# Reshaping a nanobody against a viral acyl-CoA N-acyltransferase

The surface this nanobody covers on its target, an acyl-CoA N-acyltransferase from Autolykiviridae, combines β-strands, a helix face and adjoining loops. Aliphatic and aromatic side chains lie there among glutamines and exposed backbone.

Target sequence: MIGLIPWSDKAEAGLIVSAGADMAIIREQVENGIAQLWQYSADTGGGYIVTRIDQAGSGPELVIVLGEGRGLHDVVPQFIEAAQSLNIKSIRTHVKRQGLIRMYARHGFEVDEYVLRWK

Starting nanobody: EVQLVESGGGLVQPGGSLRLSCAASGRTDGEIFNGWFRQAPGKGRELVASIIRSGGSTYYPDSVEGRFTISRDNAKRMVYLQMNSLRAEDTAVYYCAAILPGENNLFKVYWGQGTQVTVSS

Folding the sequences together gives this model.
């Protein structure tokens, strides 16, 4: 079960770990209709996802900007189906944990790049 | 509910120009993507131009880049495709599409009925 919801304090709290320092930018993008906020429920829990459509060099790309919660693997096929029905050639997502990388890989995602920081 | 109606198709000689229009009615204030697709006989639908809400950036595949231009007039609720330097291979039925967020299915695509473009000498 996945549904479009407006930005709220509850959703903001549910995205606090994943959004981090980017919270204000993400809220603004959702409130302006540039990004979409989804609430989902799965067998073992639920969570929130933020998406956006960007123009990439090869055409439009669906971006999974953030995801936080349990059971994300149950909803990934819906994003793939949505991209296919829209004739969107790629989906991009930013993940920090190896478990998520492996989960997305089971759905045909491949690692594209790594972020390096000097401290 | 969103309805899309194309117009402006027709017969044109090679090297000619046509301007396609897509009129939207209903609830269109949430559109995140507008696009033009074409389908030649026996082939699948091919994206030929798109414009997105985020910054209004556009995309064209190599086969039409430099010849086709998509634009949007939000006040008139119109999306246009200007087609210049037309070639025989541009012959197809052209469809406009809009993507809006769906309540229960992530995204919903709305399609127009199609307008025929024929490039023939």
């Amino acid at each position: 079960m996945i549904g479009l919801i407006p930005w709220s304090d509850k959703a903001e709290a549910g995205l606090i770990v994943s959004a981090g320092a980017d919270m204000a930018i993400i809220r603004e993008q959702v409130e302006n209709g540039i990004a979409q906020l989804w609430q989902y429920s799965a067998d073992t829990g639920g969570g929130y996802i933020v998406t956006r459509i960007d123009q990439a060099g090869s055409g439009p790309e669906l971006v999974i900007v953030l995801g936080e919660g349990r059971g994300l693997h149950d909803v990934v096929p819906q994003f793939i189906e949505a991209a296919q029905s829209l004739n969107i050639k790629s989906i991009r997502t930013h993940v920090k944990r190896q478990g998520l990388i492996r989960m997305y890989a089971r759905h045909g995602f491949e690692v594209d790049e790594y972020v390096l920081r000097w401290k | 509910e969103v309805q899309l109606v194309e117009s402006g198709g027709g017969l044109v000689q090679p090297g000619g120009s046509l301007r396609l229009s897509c009129a939207a009615s209903g609830r269109t204030d949430g559109e995140i993507f507008n696009g033009w697709f074409r389908q030649a006989p026996g082939k699948g639908r091919e994206l030929v131009a798109s414009i997105i809400r985020s910054g209004g950036s556009t995309y064209y595949p190599d086969s039409v880049e430099g010849r086709f231009t998509i634009s949007r007039d939000n006040a008139k609720r119109m999306v246009y495709l200007q087609m210049n330097s037309l070639r025989a291979e541009d012959t197809a039925v052209y469809y406009c599409a809009a993507i809006l967020p769906g309540e229960n299915n992530l995204f919903k695509v709305y399609w127009g009925q199609g307008t025929q473009v024929t490039v023939s000498s």

All structures and binding changes here are computed, not measured in the laboratory. Residues are numbered sequentially along each chain, without an antibody scheme. Each variant is made from the current lead, initially the starting nanobody.

## S57L, Y59F and F107I

The S57L/Y59F/F107I variant is dropped: it is predicted to bind far worse. In the lead's CDR2, Ser57 makes a backbone hydrogen bond to target Gln55, and Tyr59 lies against target Ser58 and Gly59. Phe107 in CDR3 nestles among target Gln36, Trp38, Leu62 and Leu86. Isoleucine may fill that space poorly, but the variant has no reliable pose to inspect.

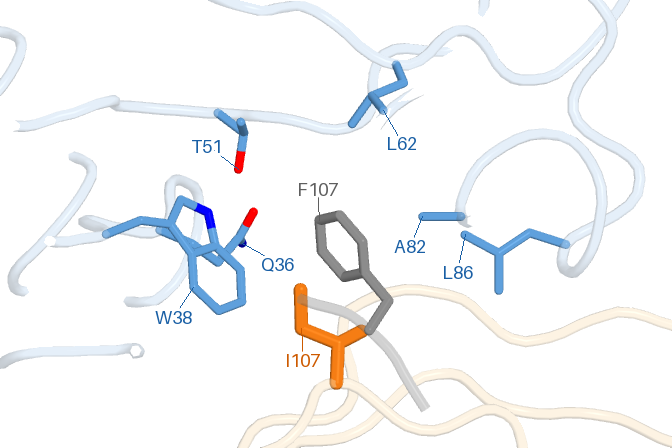
F107I overlaid on the earlier pose near target Trp38 and Leu86, with the old side chain gray, the new orange and target residues blue. Here and below, any dashes link polar atoms that lie close in one sampled model; a bond that most other predictions lack is treated as absent in the text.

## S57Y and P101Q

Variant S57Y/P101Q behaves in the prediction as a severely compromised binder, with no dependable placement. Binder Pro101, in CDR3, normally rests on target Leu4. Glutamine may loosen the loop, or tyrosine may crowd target Gln55.

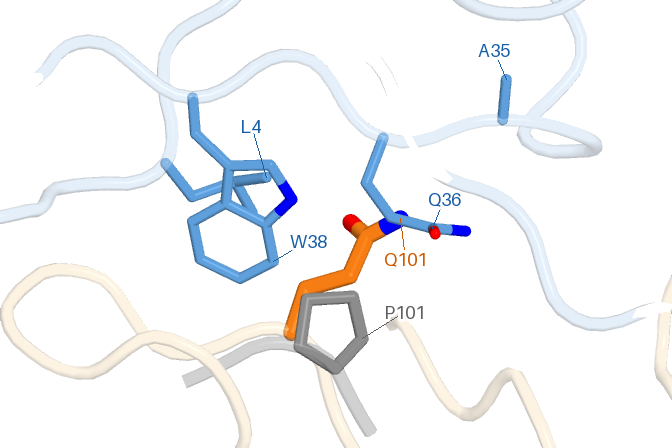
P101Q beside target Leu4, Gln36 and Trp38.

## P101V and F107A

Relative to the current lead, P101V/F107A is expected to bind far worse, and its pose is uncertain. Alanine removes the ring that meets target Trp38 and Leu62, plausibly leaving a cavity, while valine gives up proline's backbone restraint.

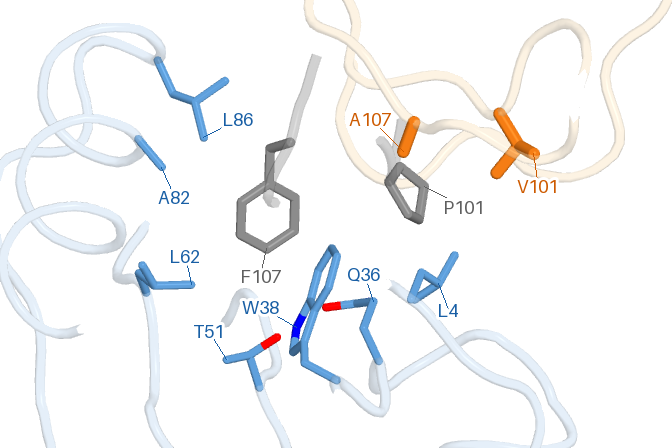
F107A and P101V overlaid on the earlier pose near target Leu4, Trp38 and Leu62.

## F33L and S50G

The F33L/S50G variant is set aside, with weaker predicted binding. In CDR1, leucine keeps phenylalanine's contact with target Pro60. In CDR2, glycine loses both hydrogen bonds from Ser50 to target Gln55. Binder Ser57 also loses its bond to Gln55, and binder Leu47 and Tyr59 leave target Pro60 and Ser58, respectively. Ser50 may therefore position this whole edge.

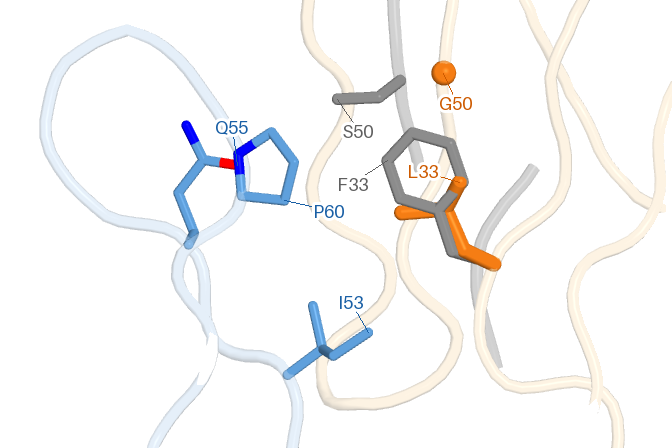
F33L and S50G near target Gln55 and Pro60.

## I32V and N104G

Variant I32V/N104G is modelled as an improved binder and becomes the current lead. In CDR1, Ile32 touches target Gln36 and Ile53, whereas the shorter valine keeps only Ile53. In CDR3, Asn104 grazes target Ile2 and glycine makes no lasting contact. These contacts do not explain the gain, though glycine might ease a turn in the loop.

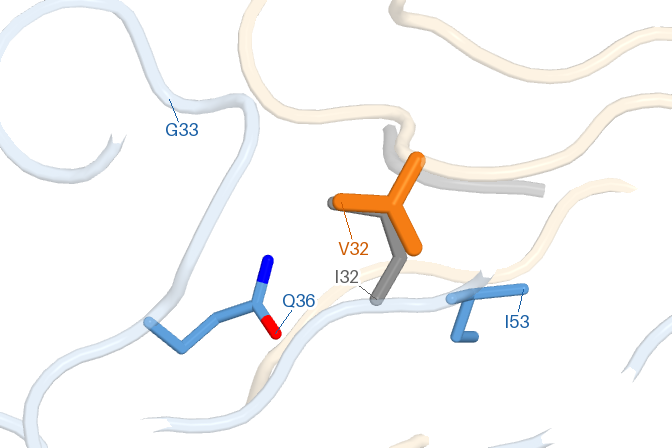
I32V beside target Gln36 and Ile53.

## S50K and R53H

Against the current lead, S50K/R53H is predicted to bind far worse and cannot be placed with confidence. The lead's Arg53, in CDR2, hydrogen-bonds to the backbone of target Asn32 and Gly33. Histidine may fall short of them, while lysine seems too long to reproduce serine's bonds to target Gln55.

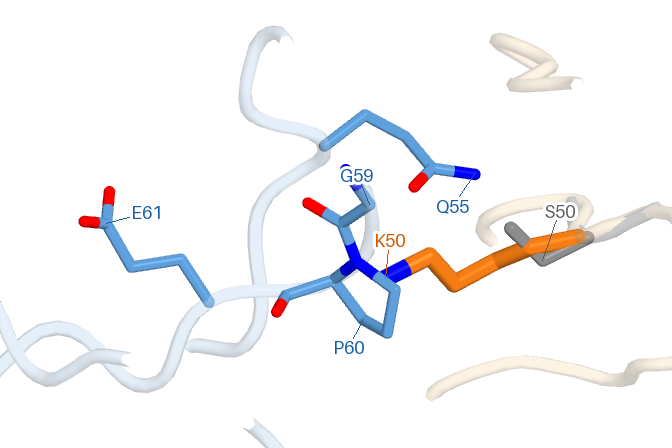
S50K overlaid on the earlier pose near target Gln55 and Pro60.

## S50D and F107H

The S50D/F107H variant is discarded: computed binding is far worse, and the pose is unresolved. Aspartate brings a charge beside target Gln55 and lacks serine's hydrogen-bond donor. Histidine keeps a ring, but one probably too polar for target Leu62 and Leu86.

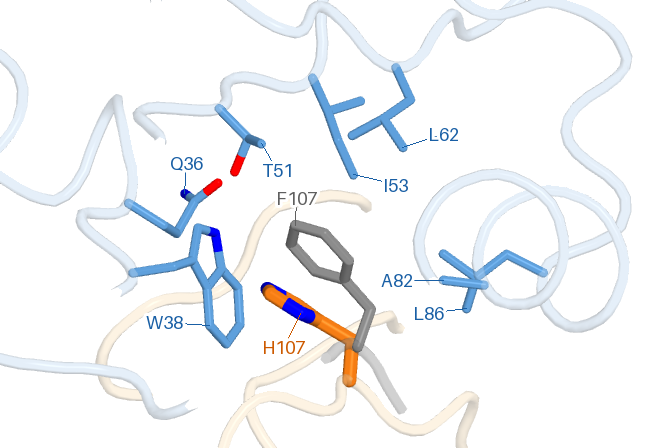
F107H overlaid on the earlier pose near target Trp38, Leu62 and Leu86.

## T58V and P101E

Variant T58V/P101E is modelled as a much poorer binder. At binder position 58, in CDR2, either residue only brushes target Gln55. The lead's Pro101 now meets target Leu4, Gln36 and Trp38; glutamate loses Trp38, and binder Arg53 loses its bond to target Asn32. A carboxylate against this largely nonpolar patch is the likelier culprit.

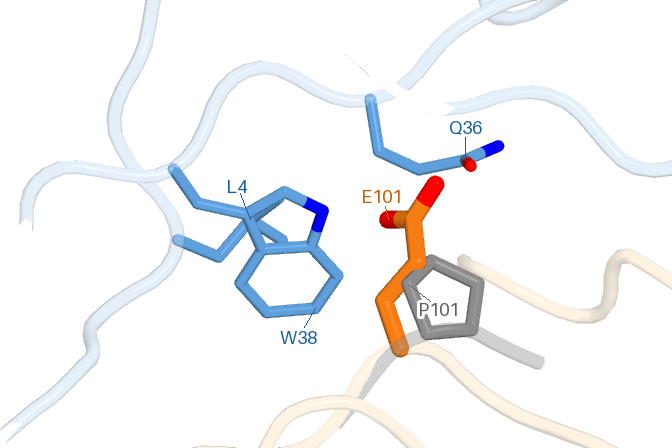
P101E beside target Leu4, Gln36 and Trp38.

## S50R and R53Y

Relative to the current lead, S50R/R53Y is expected to bind far worse, and no trustworthy complex emerges. Arginine may overfill serine's place beside target Gln55. Tyrosine removes a guanidinium group, well suited to backbone carbonyls such as those of target Asn32 and Gly33.

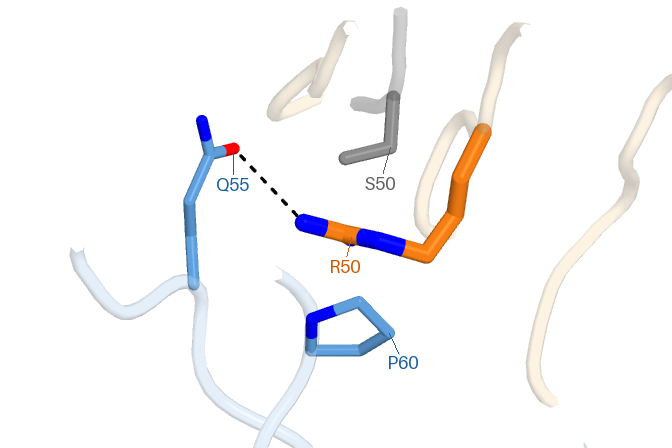
S50R near target Gln55 and Pro60.

## L106I and F107I

The L106I/F107I variant is dropped, with far weaker predicted binding and no clear pose. The lead's Leu106, in CDR3, spans target Ile2 and Trp38 on the strands and Gln78, Phe79 and Ala82 on the helix. Both swaps preserve hydrophobicity, suggesting that shape matters: isoleucine branches next to the backbone and lacks phenylalanine's flat face.

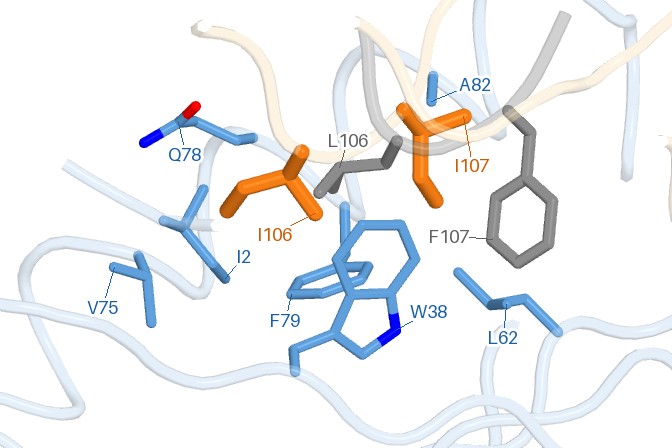
L106I and F107I near target Trp38, Leu62 and Phe79.

## F33R and L106F

Variant F33R/L106F behaves computationally as a badly impaired binder, of uncertain orientation. Arginine puts a charge where phenylalanine covers target Pro60, and binder position 106 gains bulk beside target Trp38. This variant alone cannot separate the two effects.

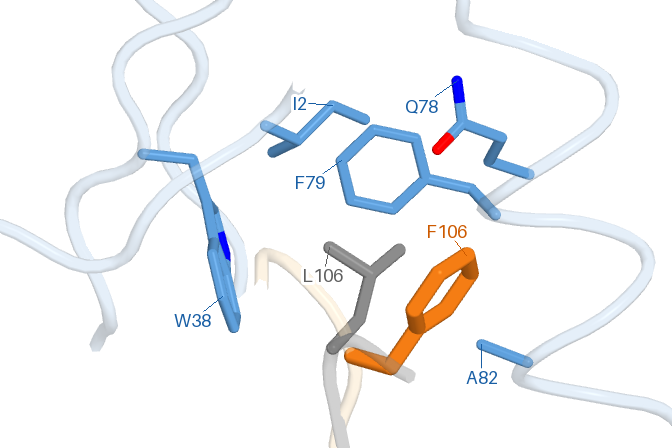
L106F overlaid on the earlier pose near target Ile2, Trp38 and Phe79.

## S54N, F107N and K108I

Compared with the current lead, S54N/F107N/K108I is predicted to bind far worse and finds no convincing fit. The lead's Ser54 (CDR2) and Lys108 (CDR3) only skim target Ile34 and Leu86, respectively. Suspicion thus falls on exchanging the well-packed ring of binder Phe107 for a small amide.

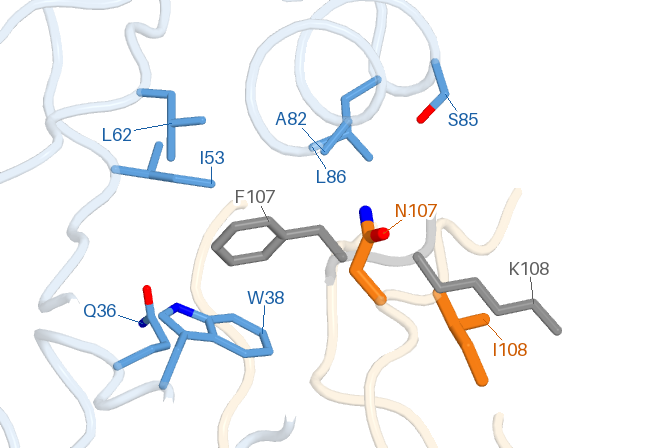
F107N and K108I overlaid on the earlier pose near target Trp38 and Leu86.

## F33M and I52L

The F33M/I52L variant is a keeper: it is predicted to bind better and becomes the current lead. Methionine maintains nonpolar contact with target Pro60. In CDR2, Leu52 retains target Asp54 and Gln55 and adds Ile53, although binder Arg53 loses its bond to target Gly33. A closer fit along the strand may outweigh that loss, but neither swap is tested alone.

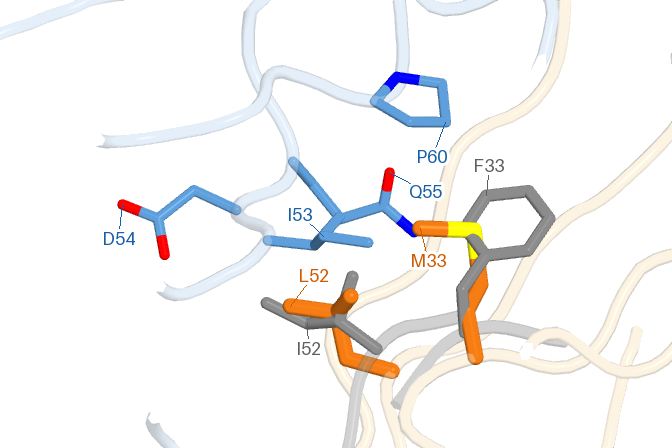
I52L and F33M beside target Ile53, Asp54, Gln55 and Pro60.

## T58I, I99R and F107Y

Variant T58I/I99R/F107Y is modelled as a severely weakened binder with no reliable pose. Binder Thr58 is peripheral, but Ile99 and Phe107 in CDR3 both lean on target Leu86. Placing a charge or a hydroxyl there probably carries a desolvation cost that leucine cannot repay.

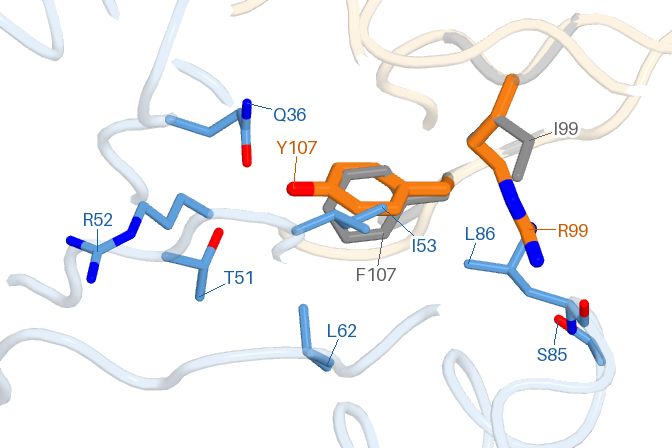
F107Y and I99R overlaid on the earlier pose near target Ile53, Leu62 and Leu86.

## G102N, E103N and L106F

Relative to the current lead, G102N/E103N/L106F is expected to bind better, and all three CDR3 swaps carry forward. Binder position 102 still only grazes target Trp38. Asn103 hydrogen-bonds to the backbone of target Leu4, whereas glutamate has no stable partner, and binder Gly104 gains a backbone-to-backbone bond with target Ile2.

Binder Phe106 keeps most of leucine's contacts, trading target Ala82 for Ile49 and Val75, while binder Pro101 leaves target Gln36. New hydrogen bonds and wider packing may both contribute. Since L106F is accommodated here, F33R looks the likelier cause of the earlier F33R/L106F setback, though the backgrounds differ.

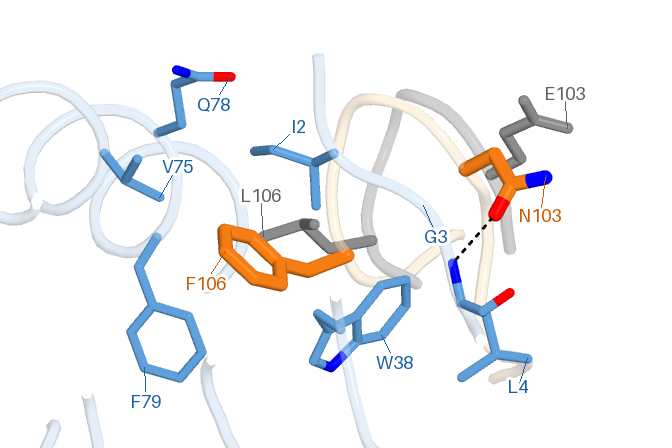
L106F and E103N near target Ile2, Leu4, Trp38 and Val75.

## I51P and P101V

The I51P/P101V variant is rejected, with far worse computed binding and a doubtful placement. Ile51 in CDR2 hardly meets target Gln55, but proline removes a backbone NH and could distort the strand beside binder Ser50. Valine may also fit target Leu4 and Trp38 less well than proline.

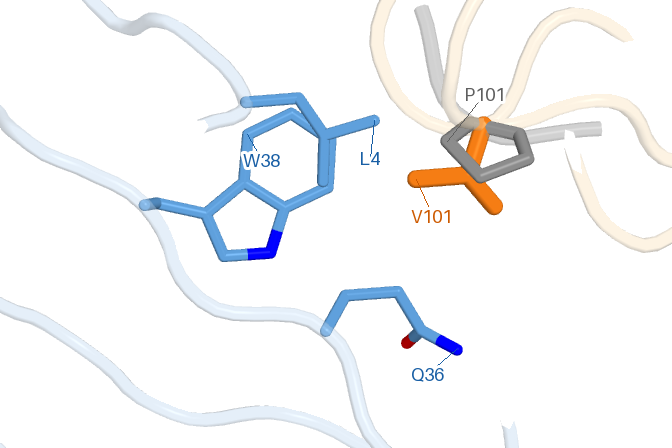
P101V overlaid on the earlier pose near target Leu4 and Trp38.

## S57D and N105L

Variant S57D/N105L behaves in the prediction as a weaker binder. Aspartate keeps the backbone bond to target Gln55 and adds packing there, while CDR3 position 105 remains at the fringe of target Ala82. The contacts leave the decline unexplained; the added charge or an exposed leucine might be responsible.

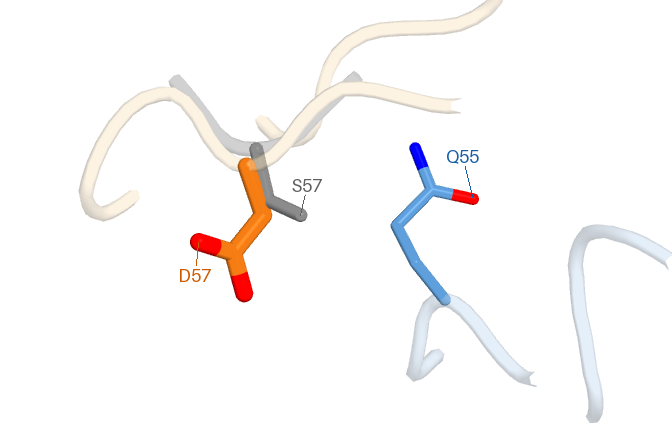
S57D beside target Gln55.

## S54A, I99L and N105L

Against the current lead, S54A/I99L/N105L is predicted to bind worse. Alanine preserves packing with target Ile34, binder Leu99 reaches target Ile53 as well as Leu86, and binder Leu105 only brushes target Ala82. Binder Phe106, however, loses target Val75. N105L is shared with the preceding variant, making it a suspect, though an unproven one.

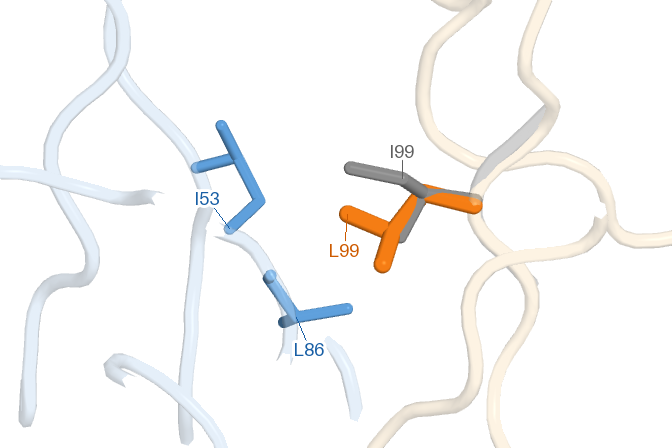
I99L beside target Ile53 and Leu86.

## P101A and V109A

The P101A/V109A variant brings no clear predicted gain or loss, so the lead stands. Binder Ala101 still meets target Leu4 and Trp38, suggesting that compactness matters more here than proline's rigidity. Shortening Val109 in CDR3 weakens its contact with target Leu86, while binder Ser54 gains a possibly compensating bond to the backbone of target Gly33.

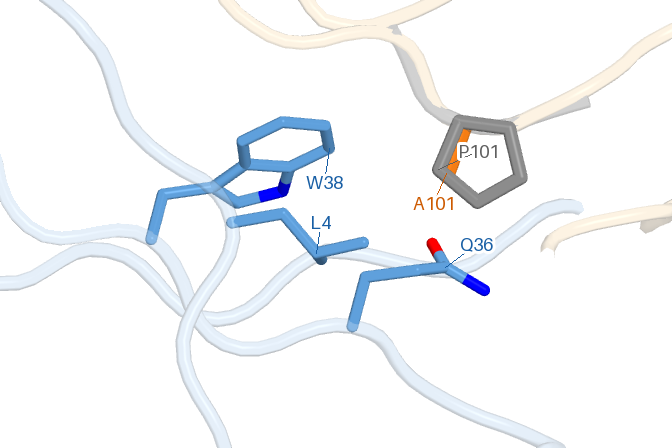
P101A beside target Leu4, Gln36 and Trp38.

## What this target wants

The best design is the G102N/E103N/L106F variant, which also carries I32V, N104G, F33M and I52L. It is predicted to bind far better than the start, with a confidently modelled interface.

Final nanobody: EVQLVESGGGLVQPGGSLRLSCAASGRTDGEVMNGWFRQAPGKGRELVASILRSGGSTYYPDSVEGRFTISRDNAKRMVYLQMNSLRAEDTAVYYCAAILPNNGNFFKVYWGQGTQVTVSS

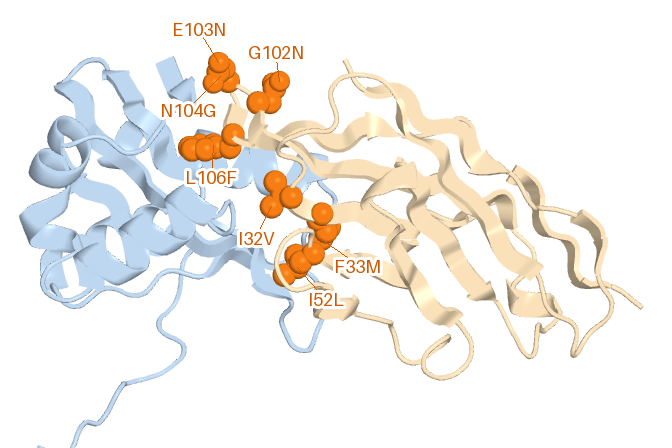
The final complex, with the target pale blue, the binder pale orange and side chains changed from the start as orange spheres.

The predictions favor a hydrophobic CDR3 spanning the target's strands and helix, with binder Phe106 and Phe107 around target Trp38, and binder Ile99 on target Leu86. Every variant replacing Phe107 fares far worse, though always alongside other swaps. Binder position 101 suits compact proline or alanine, while Asn103 and Gly104 bond to the target's backbone.

In CDR2, the predictions favor small, neutral serines at 50 and 57 for hydrogen bonding to target Gln55, with binder Leu52 along the same target strand. In CDR1, nonpolar Val32 and Met33 cover target Ile53 and Pro60. They argue against glycine or charged residues at binder position 50, charge at 33, 99 or 101, proline at 51 and, tentatively, leucine at 105.